Designing a minibinder against an archaeal exosome protein

The target is an exosome protein, or possibly one domain of it, from unclassified Euryarchaeota. Its site spans strands, helices and loops, with many arginines and lysines alongside a tryptophan and a proline.

Target sequence: MGVHRLELRAHCSAIDDLAVIRNGIGKLVGEETTITEKVDKSWHGAPQTNFSLEITRKKDVRFVISQLGYECLSTLLKEDILSRIDERNVIHLRLSLAELCCGRIEISEPRKREPCIKLKIKLEVYPGQSVEDIAIECLQDAISSYEN

The starting minibinder, 87 residues long: GEDYEETLNYLNDLFAGEEDDGMDQYEQKAFVEEFKSSEEARELLDKHLEIIEEEAAEIKDKNSEEYKRYKKAIKAFKEFRKKVNSQ

The two are predicted to dock like this:
């Protein structure tokens, strides 16, 4: 348990390969998840595509977390995960769009100033529970499938 | 140096998108700290704002989507500057 829902958003430029990005998102969230695409304009007027989706089934949210992979999950477990959780009990993750297009899942930090996929994972935290403990439990559950 | 200009260009594109997809709290913390630490960065931010305000003023159709993007970005940069200049 421990998870409620997930949001994914990606902001893509006119020069990005939308088909590759769409495929990468599909592998991450599950091919049956509906992805919304909305076109707007960049600062200079070039077309941009915004990808968005929401997952509200807990097992599907846990699937996305497991798709982060061993290296990403291991990194998150070694660092202070509380630093990525906001006051609404939402985990915020940023994934490199460039690495996704190469078939890899890699956390992106703001100072890289690169296009990224933003994930928001709403945790299910009841009175008396620690949000940090719930987050760690979710990550440990996900990484356990890779440990043998 | 050139890192500050890269950040300002990145923010141009970020602020042009939907408001909810703008600078999140983690980007805000990182870039605010970066710009607070350098007088050069603050001067570049001021100059950047002057430039985009002048460009917006030259747009004849105030109902155009281009003008709306400028207004949105100018508002966002002014809010960013307030945080950079705050104690």
């Amino acid at each position: 348990m421990g998870v409620h829902r997930l949001e994914l958003r990606a902001h893509c430029s006119a020069i990005d390969d939308l088909a590759v990005i769409r495929n990468g998102i599909g592998k991450l969230v599950g091919e049956e998840t509906t992805i919304t695409e909305k076109v707007d304009k960049s600062w200079h007027g070039a077309p941009q595509t915004n990808f968005s989706l929401e997952i509200t089934r807990k097992k599907d949210v846990r699937f996305v977390i497991s798709q982060l992979g061993y290296e990403c999950l291991s990194t998150l477990l070694k660092e202070d995960i509380l630093s990525r959780i906001d006051e609404r009990n939402v985990i915020h993750l940023r994934l490199s769009l460039a690495e996704l297009c190469c078939g890899r899942i890699e956390i992106s930090e703001p100072r890289k100033r690169e296009p990224c996929i933003k994930l928001k994972i709403k945790l299910e935290v009841y009175p008396g529970q620690s949000v940090e403990d719930i987050a760690i439990e979710c990550l440990q559950d996900a990484i356990s499938s890779y440990e043998n | 140096g050139e890192d500050y200009e890269e950040t300002l260009n990145y923010l141009n594109d970020l602020f042009a998108g939907e408001e909810d997809d703008g600078m999140d709290q983690y980007e805000q913390k990182a870039f605010v700290e970066e710009f607070k630490s350098s007088e050069e960065a603050r001067e570049l931010l001021d100059k950047h704002l002057e430039i985009i305000e002048e460009e917006a003023a030259e747009i004849k159709d105030k109902n155009s989507e281009e003008y709306k993007r400028y207004k949105k970005a100018i508002k966002a940069f002014k809010e960013f500057r307030k945080k950079v200049n705050s104690q």

All structures and binding outcomes here are computed estimates, and none has been measured. Each candidate adds mutations to the parent sequence, the best binder design so far, and is compared with it.

Q: What's the likely effect of Glu27Lys?

A: Likely a large loss in binding, with no reliable complex modelled. The binder's Glu27 forms salt bridges with the target's Arg94 and Lys118, so lysine presumably turns attraction into repulsion. The parent sequence stands.

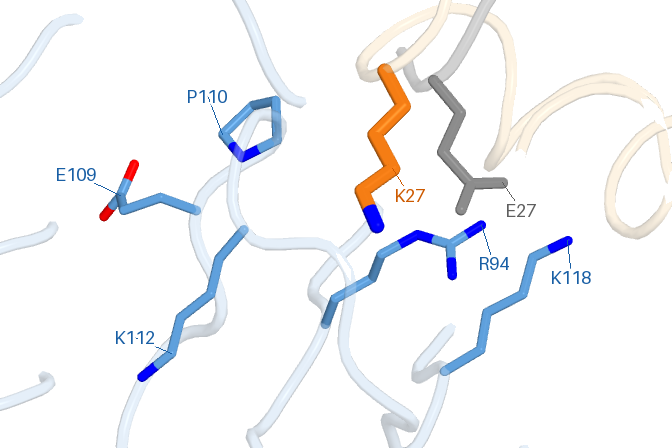
Glu27Lys near the target's Arg94, Pro110 and Lys118, with the old side chain gray, the new one orange and target residues blue. Each close-up shows one of several predicted models, with close polar atoms joined by dashes; the discussion ignores those that don't recur across predictions.

Q: Does Asp3Gly/Tyr10Glu tend to improve or spoil binding?

A: It is predicted to spoil it badly, and is dropped. Asp3 only grazes the target's Arg113, whereas Tyr10, in the first helix, rests against it and hydrogen-bonds to Arg94. Losing the ring is the likelier cause, though neither mutation is tried alone.

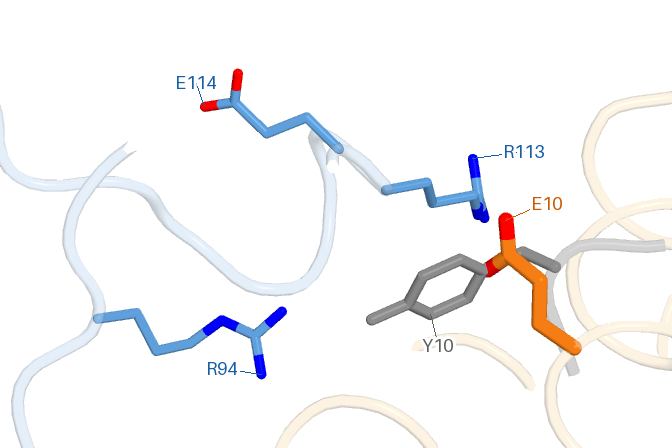
Tyr10Glu near the target's Arg94 and Arg113.

Q: Is Gln25Glu/Glu55Val bad news for binding?

A: Yes, the prediction is far worse, so both are discarded. Gln25 brushes the target's Asp86 and Glu87, which might repel a glutamate. Glu55 only skims the target's Trp43, and such faint contacts leave the cause uncertain.

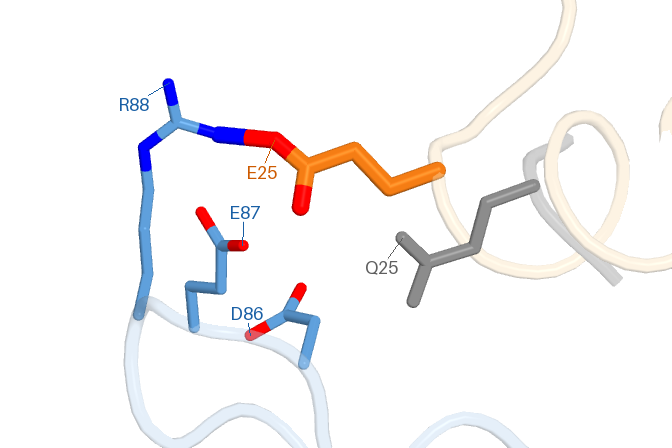
Gln25Glu near the target's Asp86 and Glu87.

Q: What's the likely effect of Gln25Pro?

A: Likely a gain, and it enters the parent sequence. Proline nestles against the target's Asp86 and His92 and may steady the start of the binder's second helix. Nearby, Tyr26 switches its hydrogen bond from the target's Arg84 backbone to Glu109, and Glu27 loses its salt bridge to Lys118.

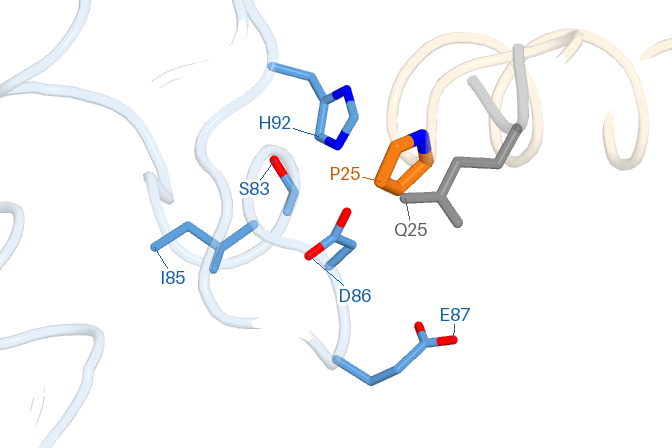
Gln25Pro near the target's Asp86 and His92.

Q: Would Asp21Pro/Glu27Gln improve or spoil binding?

A: Neither, by prediction, so the parent sequence stays. Pro21 gives up a salt bridge to the target's Lys120, but the binder's Asp20 takes it over. Gln27 trades the Arg94 salt bridge for a hydrogen bond to the target's Pro110 backbone, suggesting that a neutral polar residue can serve here.

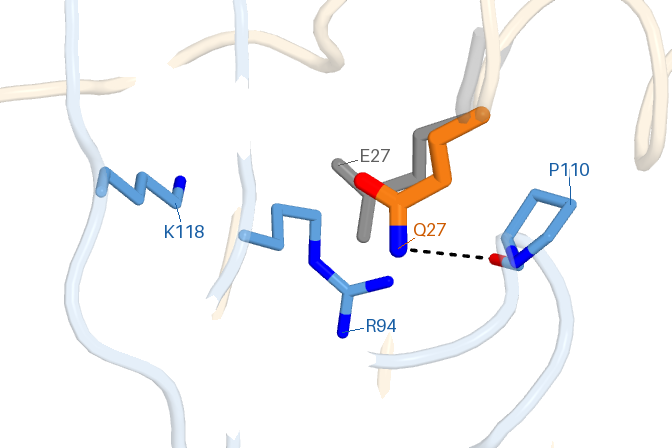
Glu27Gln near the target's Arg94 and Pro110.

Q: May I ask whether Phe31Gln/Tyr70Gln is bad news?

A: Yes, binding is expected to fall sharply, and the pair is rejected. Phe31 lies against the target's Pro110, and Tyr70, in the fourth helix, against Trp43. Glutamine probably replaces those aromatic surfaces poorly, though either mutation could be responsible.

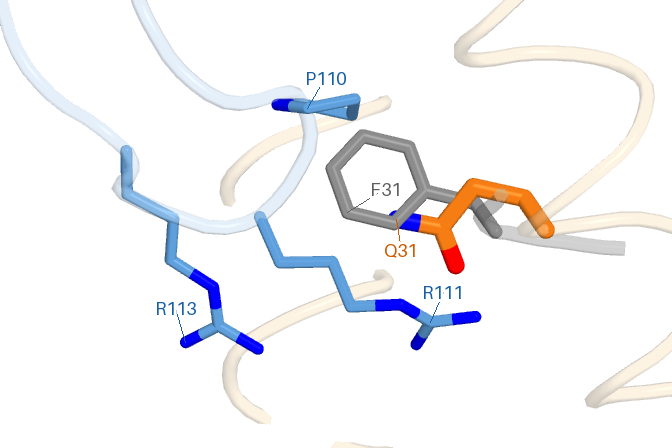
Phe31Gln near the target's Pro110 and Arg113.

Q: What's the likely effect of Asp24Asn?

A: Likely a large loss, so Asp24 stays. This loop residue sits against the target's His92 and Arg94, and with asparagine no dependable binding arrangement emerges. The two side chains have similar shapes, so the negative charge probably matters.

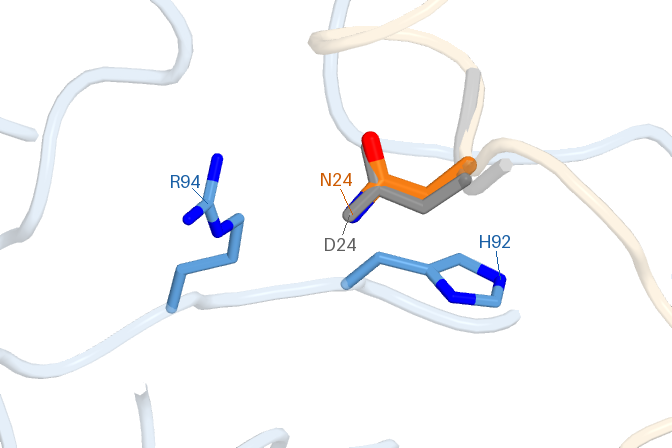
Asp24Asn near the target's His92 and Arg94.

Q: Does Asp24Asn/Tyr26Lys tend to help or hurt?

A: It is predicted to hurt greatly, and is set aside. Lysine removes a ring that touches the target's Ser83, Arg84 and Pro110. However, Asp24Asn is very damaging alone, so this says little about Lys26.

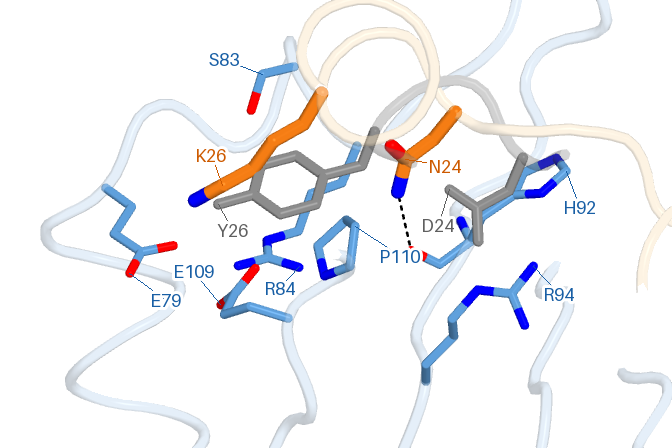
Asp24Asn/Tyr26Lys near the target's Arg84, His92, Arg94 and Pro110.

Q: Is Glu18Gln/Ala30Met bad news?

A: No, it is computed to be neither good nor bad, and is not kept. Gln18 removes a like-charge pairing with the target's Asp40, and Met30 reaches beyond Pro110 to Arg111. The binder's Glu34 loses its salt bridge to Arg113, perhaps offsetting these changes.

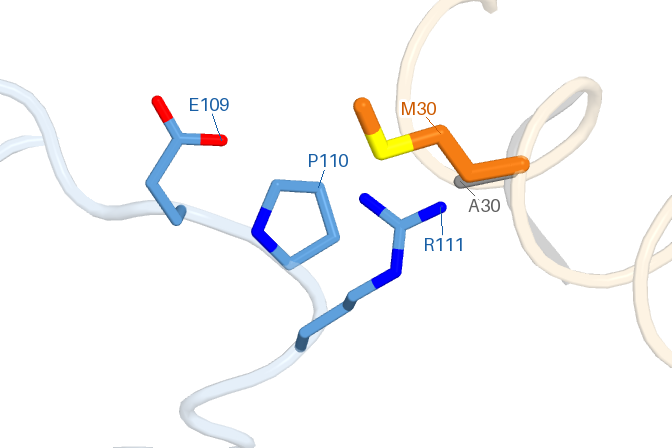
Ala30Met near the target's Pro110 and Arg111.

Q: What's the likely effect of Tyr10Glu/Tyr26Phe?

A: Likely a loss, with no trustworthy complex, so both tyrosines remain. Phe26 keeps the ring but lacks the hydroxyl for bonding to the target's Glu109. Tyr10Glu again removes the ring beside Arg113; appearing in both unfavorable pairs makes it suspect, without isolating it.

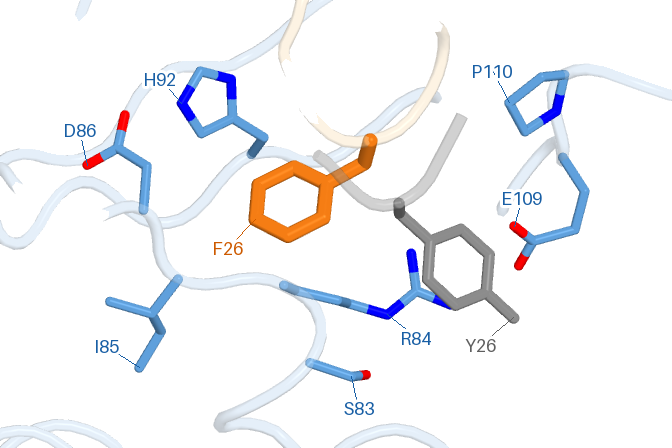
Tyr26Phe near the target's Arg84, Glu109 and Pro110.

Q: Could you tell me whether Tyr26His/Arg69Lys improves or spoils binding?

A: It is predicted to improve it, and both are carried forward. His26 loses the Glu109 hydrogen bond but stays against the target's Ser83, Arg84 and Pro110, adding a backbone-to-backbone hydrogen bond with Ser83. Lys69 hydrogen-bonds to the target's Lys41 backbone, which arginine only brushed. Either could supply the gain.

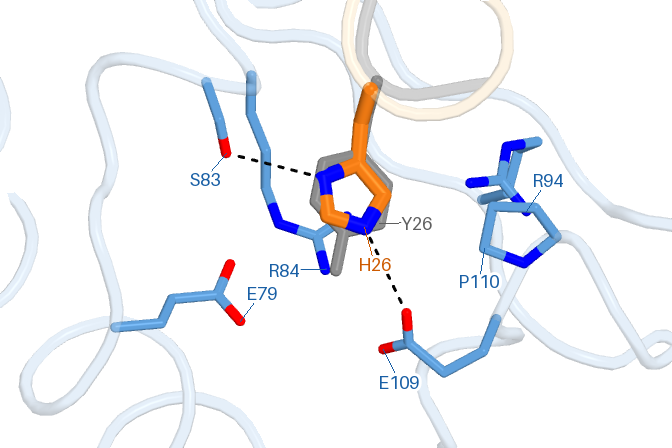
Tyr26His near the target's Ser83, Arg84 and Pro110.

Q: Is Leu14Ile/Ala30Tyr bad news?

A: No, the prediction is good news, and both join the parent sequence. Tyr30 covers the target's Pro110 and Arg111, where alanine reached only Pro110. Methionine reached both without a net gain, so a flat ring may fit better. Ile14, like leucine, scarcely meets the target's Lys118, but may contribute indirectly. The binder's Asp13 also gains a hydrogen bond to the target's Trp43 backbone.

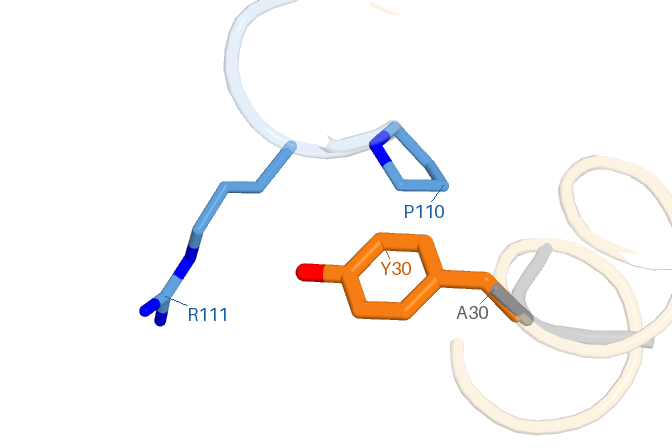
Ala30Tyr near the target's Pro110 and Arg111.

Q: What's the likely effect of His26Trp?

A: Likely a large loss, so histidine stays. Tryptophan still touches the target's Arg84 and Pro110 and reaches Glu109, but loses the backbone hydrogen bond to Ser83. Its double ring may be too bulky to seat well.

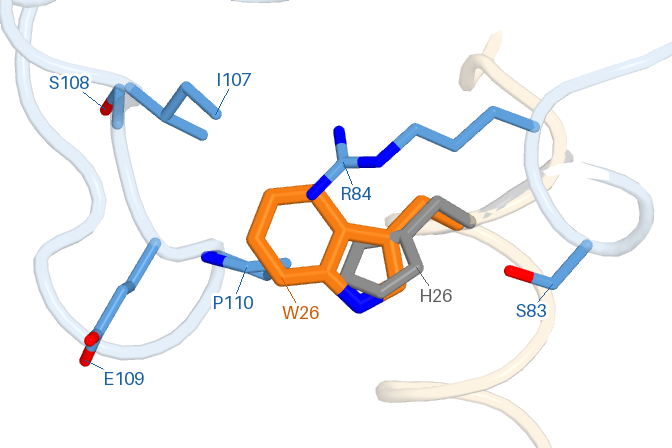
His26Trp near the target's Ser83, Arg84, Glu109 and Pro110.

Q: Would Glu6Ser/Glu27Lys help or harm binding?

A: It is expected to harm it severely, and is dropped. Serine shortens a side chain that leans on the target's Arg113. Lys27 again puts positive charge beside Arg94, which probably suffices, given its earlier effect alone.

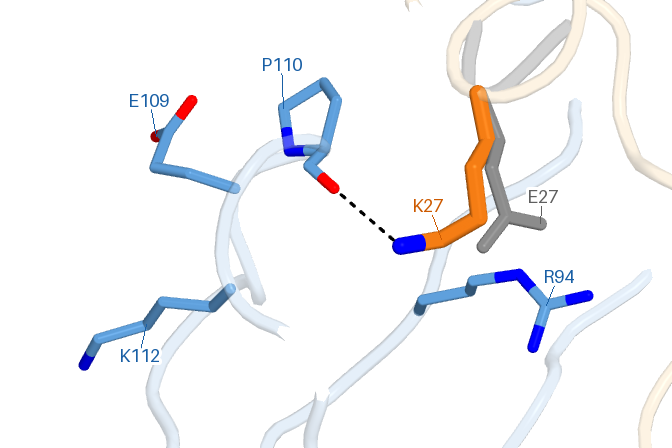
Glu27Lys near the target's Arg94 and Pro110.

Q: May I ask whether Ala16Ser/Gly17Arg is bad news?

A: No, modelled binding improves, and both are kept. Ser16 preserves alanine's contact with the target's Trp43, while Arg17 reaches His11 where glycine had no lasting contact. In the same binder loop, Glu19 gains a salt bridge to the target's Lys38, and Asp20 one to Lys118. A repositioned loop may explain the gain, with credit unresolved between the mutations.

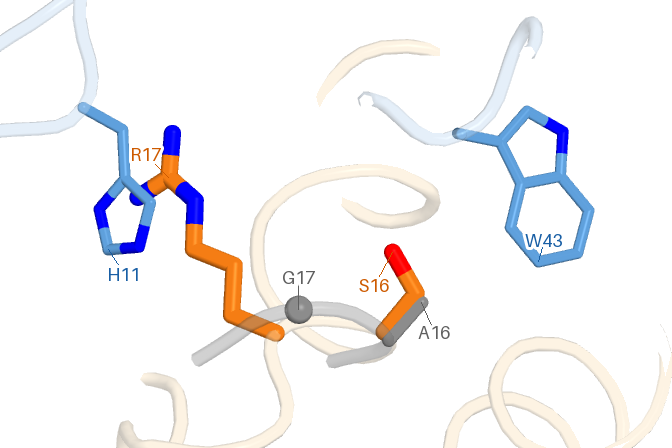
Ala16Ser/Gly17Arg near the target's His11 and Trp43.

Q: What's the likely effect of Asp13Glu/His26Tyr?

A: Likely no real change, so the parent sequence stands. Glu13 keeps the hydrogen bond to the target's Trp43 backbone and adds contact with that residue. Tyr26 lacks the Ser83 backbone bond but still touches Ser83, Arg84 and Pro110. That bond therefore seems dispensable, leaving bulk the better explanation for tryptophan's result.

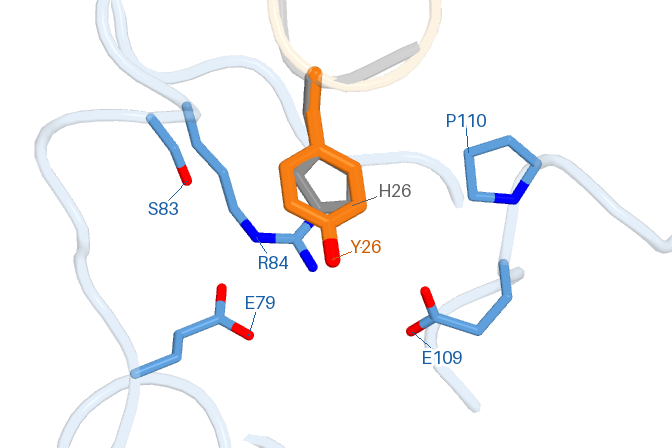
His26Tyr near the target's Ser83, Arg84 and Pro110.

The best design carries Leu14Ile/Ala16Ser/Gly17Arg/Gln25Pro/Tyr26His/Ala30Tyr/Arg69Lys. It is predicted to bind far better than the starting design, with a confidently modelled interface.

Final sequence: GEDYEETLNYLNDIFSREEDDGMDPHEQKYFVEEFKSSEEARELLDKHLEIIEEEAAEIKDKNSEEYKKYKKAIKAFKEFRKKVNSQ

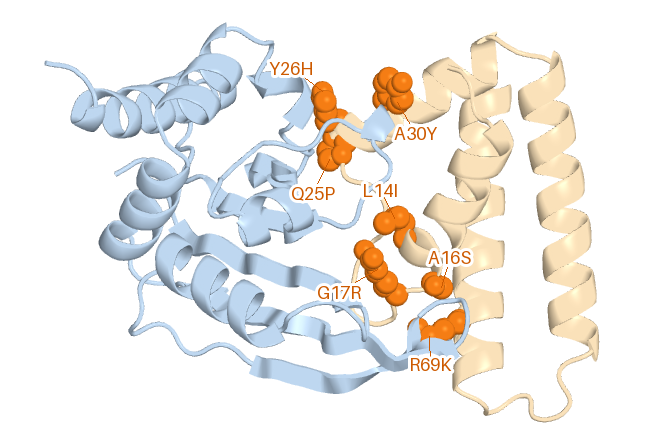
The whole final complex, with the target pale blue, the binder pale orange and side chains that differ from the start as orange spheres.

The predictions favor a binder that meets this target's positive charges with acidic residues: Asp24 beside Arg94, supported by binder residues 19 to 21 facing Arg9, Lys38, Lys118 and Lys120. Binder position 27 suits glutamate or, apparently, glutamine. They also favor proline at 25 and histidine or tyrosine at 26.

On evidence from paired mutations, they favor binder aromatics at 10, 30 and 31 along the target's Pro110 to Arg113 stretch, and at 70 against Trp43, along with Arg17 and Lys69 at their own contact points. They argue against lysine at 27, neutralizing Asp24, tryptophan at 26 and, less certainly, acid at 25 or replacing the interface rings with flexible polar side chains.